Scientist: The target is a bacterial acylphosphatase: MSKVCTIAWVHGMVQGVGFRYSTQREALRLGLTGYARNLDDGSVEVLACGEAERVETLIAWLKAGGPRSARVDKVLTQPHQPDREYADFGIRY
The starting binder is a nanobody, numbered sequentially rather than by an antibody scheme: QLQLVESGGGLVQPGGSLRLSCEASGFTFSINVMGWYRQAPGKQRELVAFIDGDGDTLYADSVKGRFTISRDNAKNTVYLQMNSLRPEDTAIYYCAKLVPISSIPGGGGYLYWGKGTPVTVSS

Folding the sequences together gives this model.
Amino acid sequence: MSKVCTIAWVHGMVQGVGFRYSTQREALRLGLTGYARNLDDGSVEVLACGEAERVETLIAWLKAGGPRSARVDKVLTQPHQPDREYADFGIRY
Amino acid sequence: QLQLVESGGGLVQPGGSLRLSCEASGFTFSINVMGWYRQAPGKQRELVAFIDGDGDTLYADSVKGRFTISRDNAKNTVYLQMNSLRPEDTAIYYCAKLVPISSIPGGGGYLYWGKGTPVTVSS
């Protein structure tokens, strides 16, 4: 079963509210690898890799609002093939 | 190799309209998130709009209802239709491409910008 990767740029009140930590927990629950990283425009970049159905579930969770502590206004997505494999789901700075 | 070329800027009266275009080359346009930023004199560059490969859009609050971003993947072109223009819309408008951190070894910036096209809204 081949892995797929998707990048998501999440806009809203998503920095300083535990969003990256919550996204990591949800990704790990789904068996996904990748990262969540704050960008200097206030958005969060999320890379999610794994089984297509599990990746879609994470993206849907983000689009539905993610954790209660955040306000997700929009999620923009792009298919992606990273230059390396990710063995975990990390928080990046 | 990567190029973003903006056009369509100019001088227009308040209440008028302009359509900006951005031709892209050097990357797979159809899957990339594209957008527009603007910079007024003496101010920081600010987001205007984004559109992803599926057509989902995001707008700055200041332009919602007046501006529409769209794309034509066959022409590798992103557009910004600007209606009901106001003097505060005066700026240089830049086409932009989001660049994921994982696409650049060691991280770095997340935007690639064109040279810009000036828009002046004045009576």
How does it sit?

Colleague: Across the target's strands. CDR1 and CDR2 gather around target Leu76, while CDR3 reaches from target Trp9 to Tyr35 and Glu45. All structures and binding effects here are computed, not measured.

Scientist: Binder Asp56 pairs with target Lys63, Thr57's backbone bonds to Lys74, and Tyr110 touches Leu39 and Asp41. Could D56F+T57Y+Y110R cost some grip?

Colleague: Yes, the predicted grip loosens sharply, leaving no reliable pose. Losing the salt bridge may contribute, but the changes aren't separable.

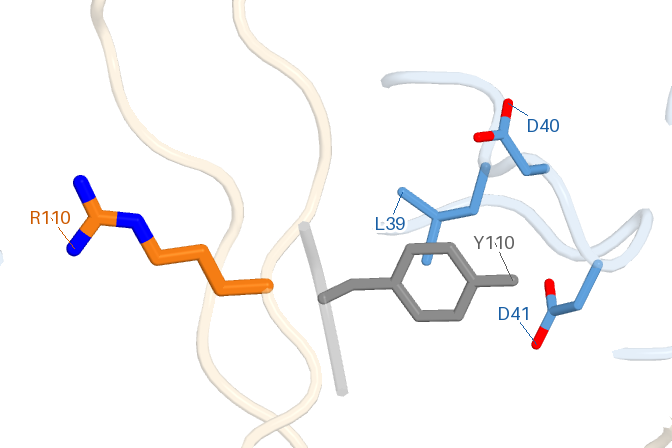
Y110R near target Leu39 and Asp41, with the old side chain gray, the new orange and target residues blue. The close-ups each come from a single predicted structure, whose polar contacts are dashed; some don't hold up in repeat predictions, and the text doesn't count them.

Scientist: Binder Val33 rests against target Trp9 and Leu76, and Asp52 bonds to Thr77's backbone. Does V33G+D52Q weaken or strengthen the association?

Colleague: It greatly weakens the modelled association, and placement becomes uncertain. Glycine may leave a cavity, and glutamine may overshoot the backbone partner.

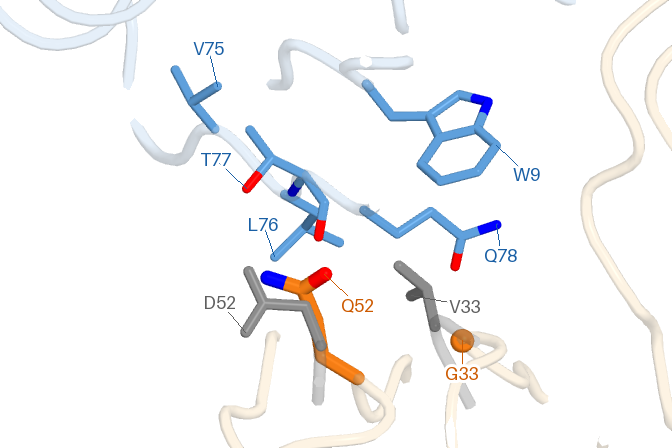
D52Q and V33G near target Trp9, Leu76 and Thr77.

Scientist: Binder Phe50 covers target His11 and Leu76, while Ser103 grazes His80. Would F50T+S103T be worth keeping?

Colleague: No, predicted binding declines. Thr103 still grazes His80, but Thr50 only brushes Leu76, and binder Ile101 loses its packing against Glu45. Threonine is probably too small to replace the ring.

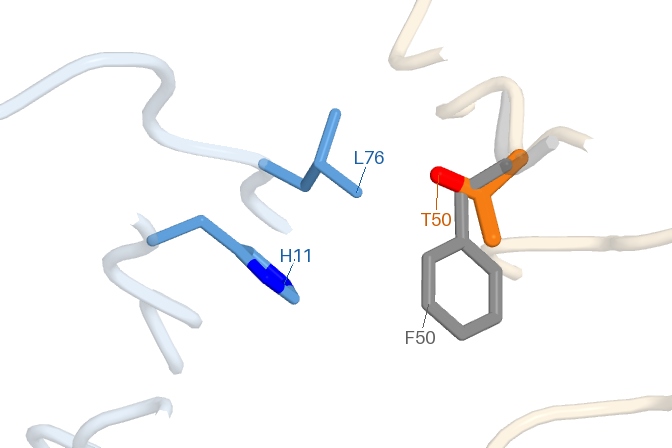
F50T beside target His11 and Leu76.

Scientist: Binder Gly53 skims target Thr77, Leu98 meets Trp9, and Ser102 bonds to Tyr35 and His80. Does G53L+L98N+S102I bind more poorly than the incumbent, our best design so far?

Colleague: Yes, far more poorly in the prediction, with no dependable pose. Crowding or lost packing could be responsible.

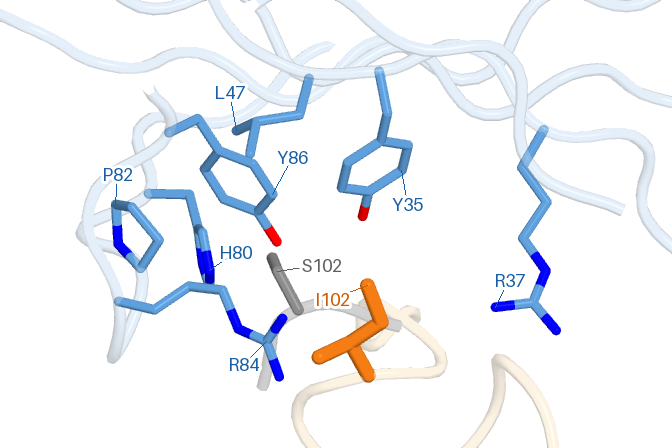
S102I near target Tyr35, His80 and Tyr86.

Scientist: S102G+Y110F removes the hydroxyls from binder residues that bond to target His80 and Asp41. Where does this mutant stand?

Colleague: About level in predicted binding, so the incumbent stays. Gly102's backbone bonds to target Tyr35 and Glu45, perhaps offsetting Phe110's lack of lasting contact.

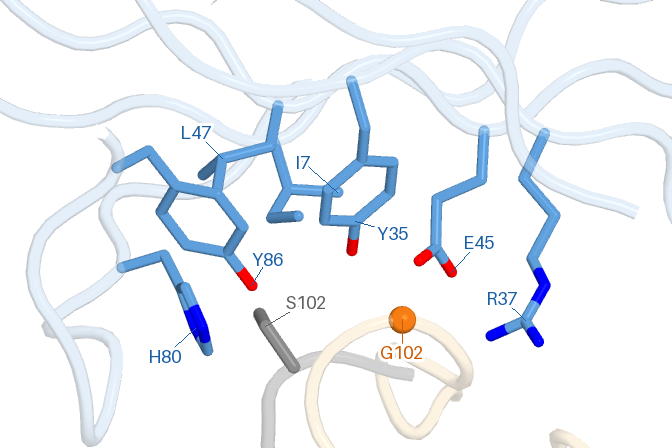
S102G near target Tyr35, Glu45 and His80.

Scientist: V33L+S102V+Y110N alters the binder's contacts with target Trp9, Tyr35 and Asp41, respectively. Should I expect binding to stay intact?

Colleague: Expect it to worsen. Leu33 keeps valine's contacts, Asn110 disengages, and Val102 lies against target Tyr35 and Tyr86 without hydrogen bonds. Since glycine keeps backbone bonding there, a small residue may fit better.

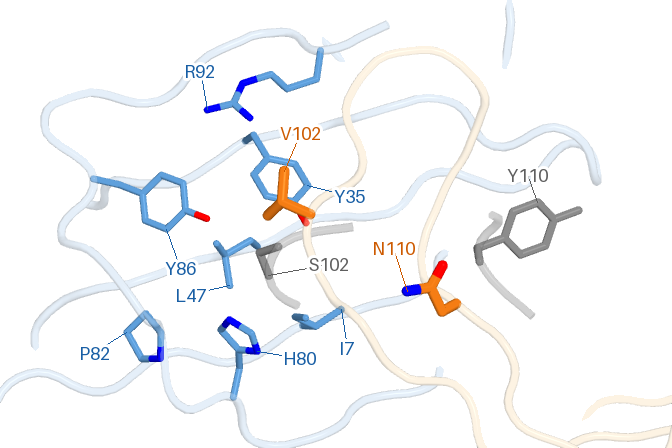
S102V and Y110N with target Tyr35, His80 and Tyr86.

Scientist: Binder Asn32 touches target Gln78, while Ile101 meets Arg37 and bonds through its backbone to Glu45. Could N32Y+I101P loosen the grip?

Colleague: Yes, severely in the model, which finds no convincing pose. Proline lacks a backbone amide hydrogen and might break the Glu45 bond, though tyrosine could also interfere.

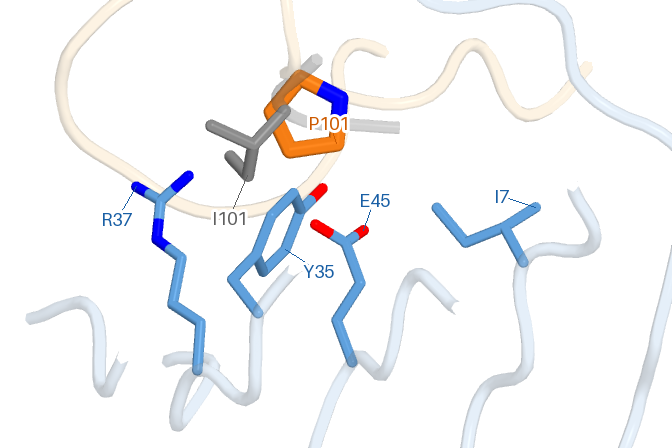
I101P near target Tyr35, Arg37 and Glu45.

Scientist: N32D+S103P changes the binder beside target Gln78 and at its light contact with His80. Is the association weaker or stronger?

Colleague: Much weaker, as predicted, without a trustworthy pose. Either the added charge or a constrained loop might explain it.

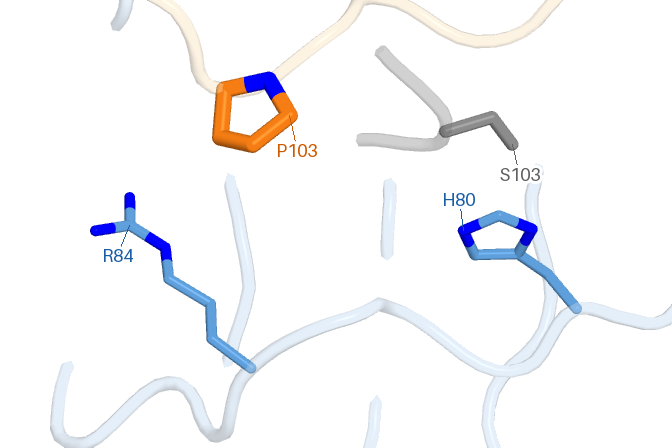
S103P, laid onto the earlier design's pose, near target His80 and Arg84.

Scientist: Binder Leu98 lies against target Trp9, and Ile101 against Arg37 and Glu45. Would L98R+I101M be worth adopting?

Colleague: Yes, predicted binding improves greatly, making this the incumbent. Arg98 retains Trp9, hydrogen-bonds to target His11 and Ser43, and forms a salt bridge with Asp41. Met101 adds target Leu39. Arginine plausibly suits this spot because its hydrocarbon stem covers the ring while its charged tip reaches polar neighbours.

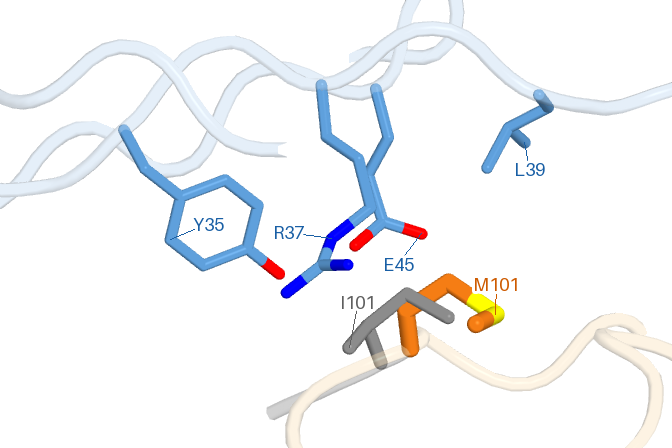
I101M near target Arg37, Leu39 and Glu45.

Scientist: R98L+M101L+L111A replaces both those residues and binder Leu111, which has no stable contact. Is binding poorer?

Colleague: No, predicted binding is comparable, and the incumbent stays. Leu98 keeps only Trp9, and the Lys63 salt bridge disappears. New contacts may compensate: Leu101 engages target Tyr35 and Arg92, and binder Tyr37 bonds to Asp41.

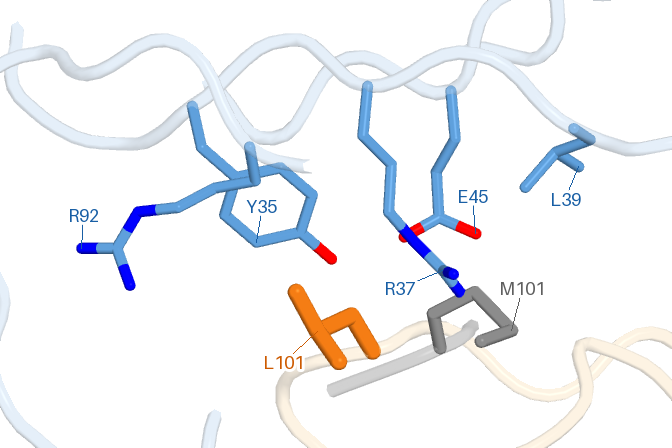
M101L near target Tyr35, Arg37, Glu45 and Arg92.

Scientist: Binder Met101 spans target Arg37, Leu39 and Glu45, and Ser103 brushes His80. Where does M101P+S103L stand?

Colleague: Far behind the incumbent in predicted binding. Pro101 touches target Ile7 and Glu45 without the backbone bond, and Leu103 holds no contact. That again suggests the amide matters, though proline isn't tested alone.

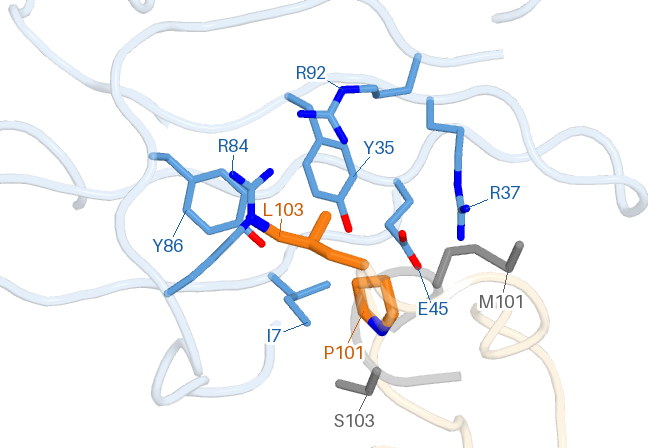
M101P and S103L near target Ile7, Glu45 and Tyr86.

Scientist: Binder Asn32 now only grazes target Gln78, while Arg98 links His11, Ser43 and Asp41. Should N32S+R98L leave binding intact?

Colleague: No, expect a change for the worse. Ser32 still grazes Gln78, but Leu98 keeps only Trp9, and binder Val33 loses its backbone bond to Gln78. The missing polar links probably matter.

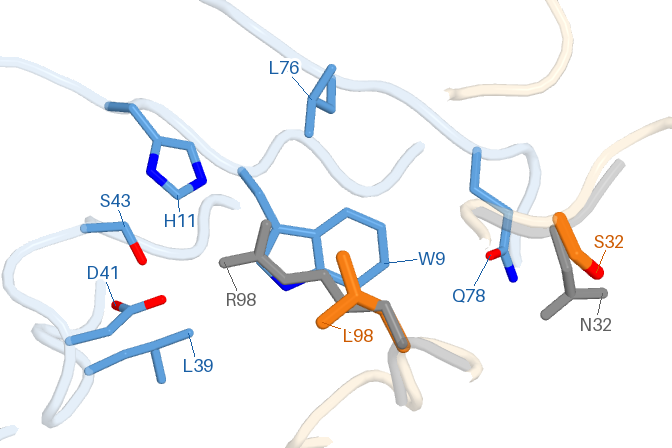
R98L and N32S near target Trp9, Asp41 and Gln78.

Scientist: Binder Gly53 skims target Thr77, and Pro100 nestles among Ile7, Trp9 and His80. Could G53T+P100N cost grip?

Colleague: Yes, a great deal of predicted grip. Thr53 gains a bond to Thr77's backbone and touches target Gln78 and Pro79, but Asn100 retains only Ile7. Losing proline's packing and rigidity may outweigh those gains.

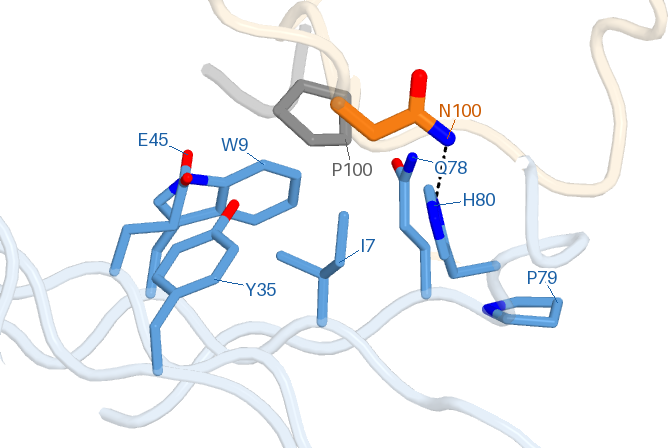
P100N near target Ile7, Trp9 and His80.

Scientist: Binder Val99 brushes target Trp9 and Glu45, Met101 spans Arg37, Leu39 and Glu45, and Gly106 has no lasting partner. Does V99I+M101V+G106R weaken or strengthen the association?

Colleague: It strengthens the modelled association and becomes the incumbent. Ile99 remains a light contact, Val101 keeps Arg37 and Glu45 but drops Leu39, and Arg106 finds no steady partner. The contacts don't explain the gain.

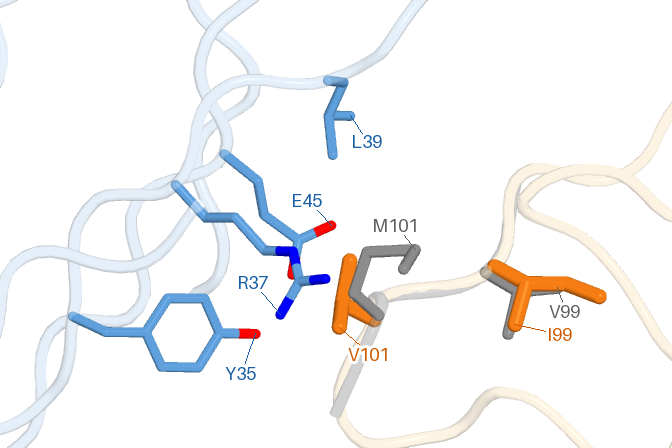
M101V and V99I near target Arg37, Leu39 and Glu45.

Scientist: R98L+R106G removes the binder arginine paired with target Asp41 and the unpartnered one. Does this mutant bind more poorly?

Colleague: Yes, predicted binding falls steeply. Leu98 keeps Trp9 without the polar network, a likely cause, although the change at 106 may contribute.

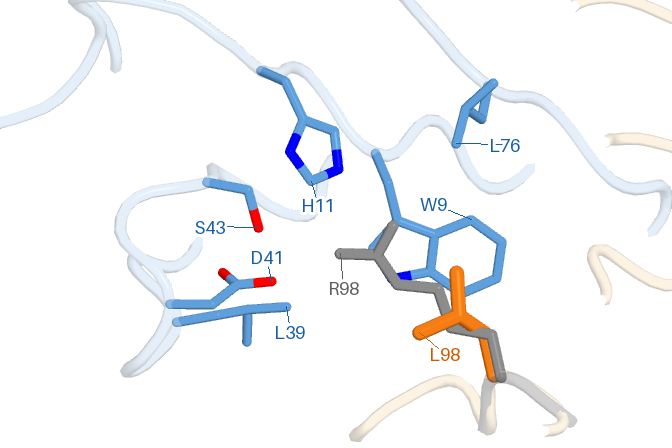
R98L near target Trp9, His11, Asp41 and Ser43.

Scientist: Binder Val33 sits against target Trp9 and Leu76, and Thr57 now just brushes Lys74. Where does V33N+T57E stand?

Colleague: Far behind, by prediction. Both replacements keep those contacts, but binder Phe50 loses Leu76 and Arg98 loses Ser43. A polar amide may unsettle this hydrophobic patch.

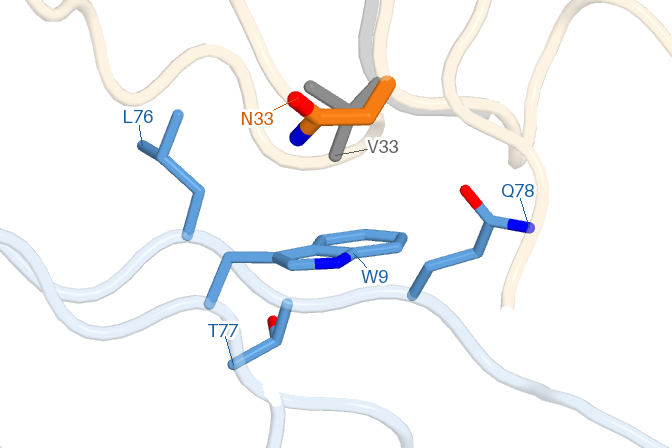
V33N near target Trp9, Leu76 and Gln78.

Scientist: R98T+P100T+V101M changes the binder stretch touching target Asp41, Trp9 and Glu45. Should I expect binding to shift?

Colleague: Yes, expect it to be much worse. Thr98 keeps Trp9 but trades arginine's network for a bond to target Gln78, Thr100 loses Trp9, and Met101 disengages. Methionine fits in an earlier incumbent, so its new neighbours may be displacing the loop.

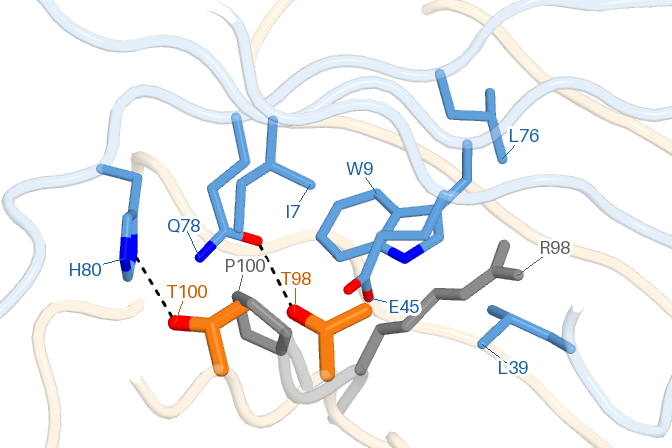
R98T and P100T near target Ile7, Trp9 and Gln78.

Scientist: Binder Ile104 and Leu111 make no persistent target contact. Would I104V+L111F be worth keeping?

Colleague: Yes, computed binding improves, and it becomes the incumbent. Neither replacement steadily touches the target, and binder Tyr110 loses Leu39, so the contacts leave this unexplained.

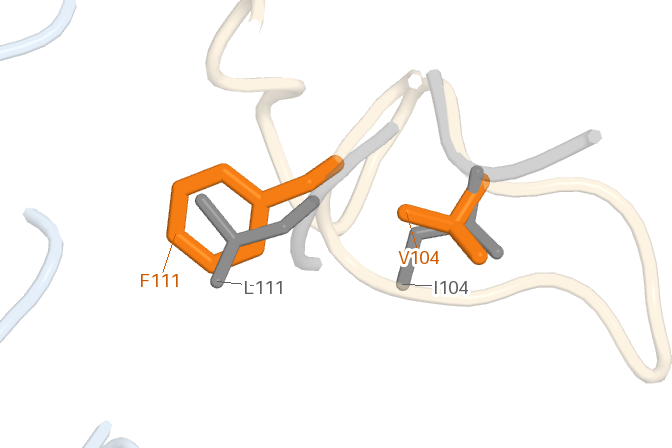
I104V and L111F, with no target residue close enough to draw.

Scientist: Binder Asp56 pairs with target Lys63, and Leu58 meets His11 and Lys74. Does D56K+L58F bind more poorly?

Colleague: Yes, far more poorly in the model. Phe58 keeps leucine's contacts, but Lys56 puts positive charge beside Lys63, probably turning attraction into repulsion.

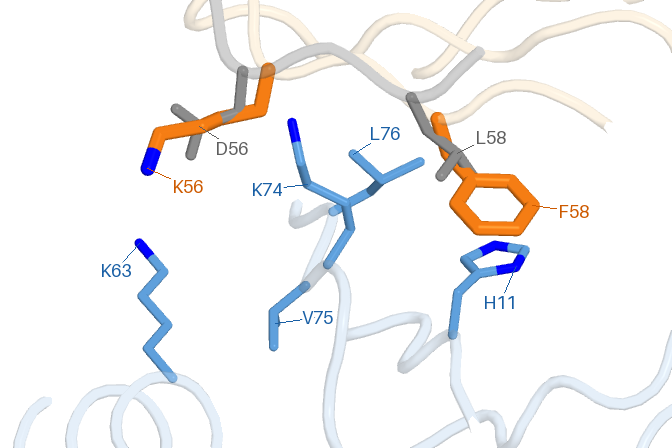
L58F and D56K near target His11, Lys63 and Lys74.

Scientist: Which design is best overall?

Colleague: The one carrying L98R+V99I+I101V+I104V+G106R+L111F, predicted to bind far better than the start, with a confidently modelled interface: QLQLVESGGGLVQPGGSLRLSCEASGFTFSINVMGWYRQAPGKQRELVAFIDGDGDTLYADSVKGRFTISRDNAKNTVYLQMNSLRPEDTAIYYCAKRIPVSSVPRGGGYFYWGKGTPVTVSS

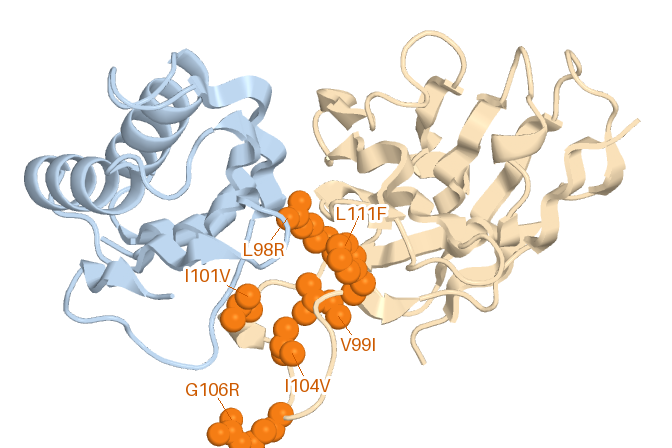
The final complex, with the target pale blue, the binder pale orange and side chains differing from the start as orange spheres.

Scientist: What does this target want from a binder?

Colleague: The predictions favor hydrophobic cover over target Trp9, Leu76 and their neighbours, supplied by binder Val33, Phe50, Leu58 and Pro100. Around that patch they favor complementary charges: binder Arg98 reaching target Asp41, His11 and Ser43, and binder Asp56 facing Lys63. Backbone hydrogen bonds also link binder Val33 to Gln78 and Asp52 to Thr77. Binder position 101 appears to suit a nonpolar residue whose backbone can bond to Glu45, and 102 a small one.

They argue against proline at 101, positive charge at 56, and small or polar replacements at 33, 50 and 100. Because every mutant combines changes, these single-position preferences remain inferences.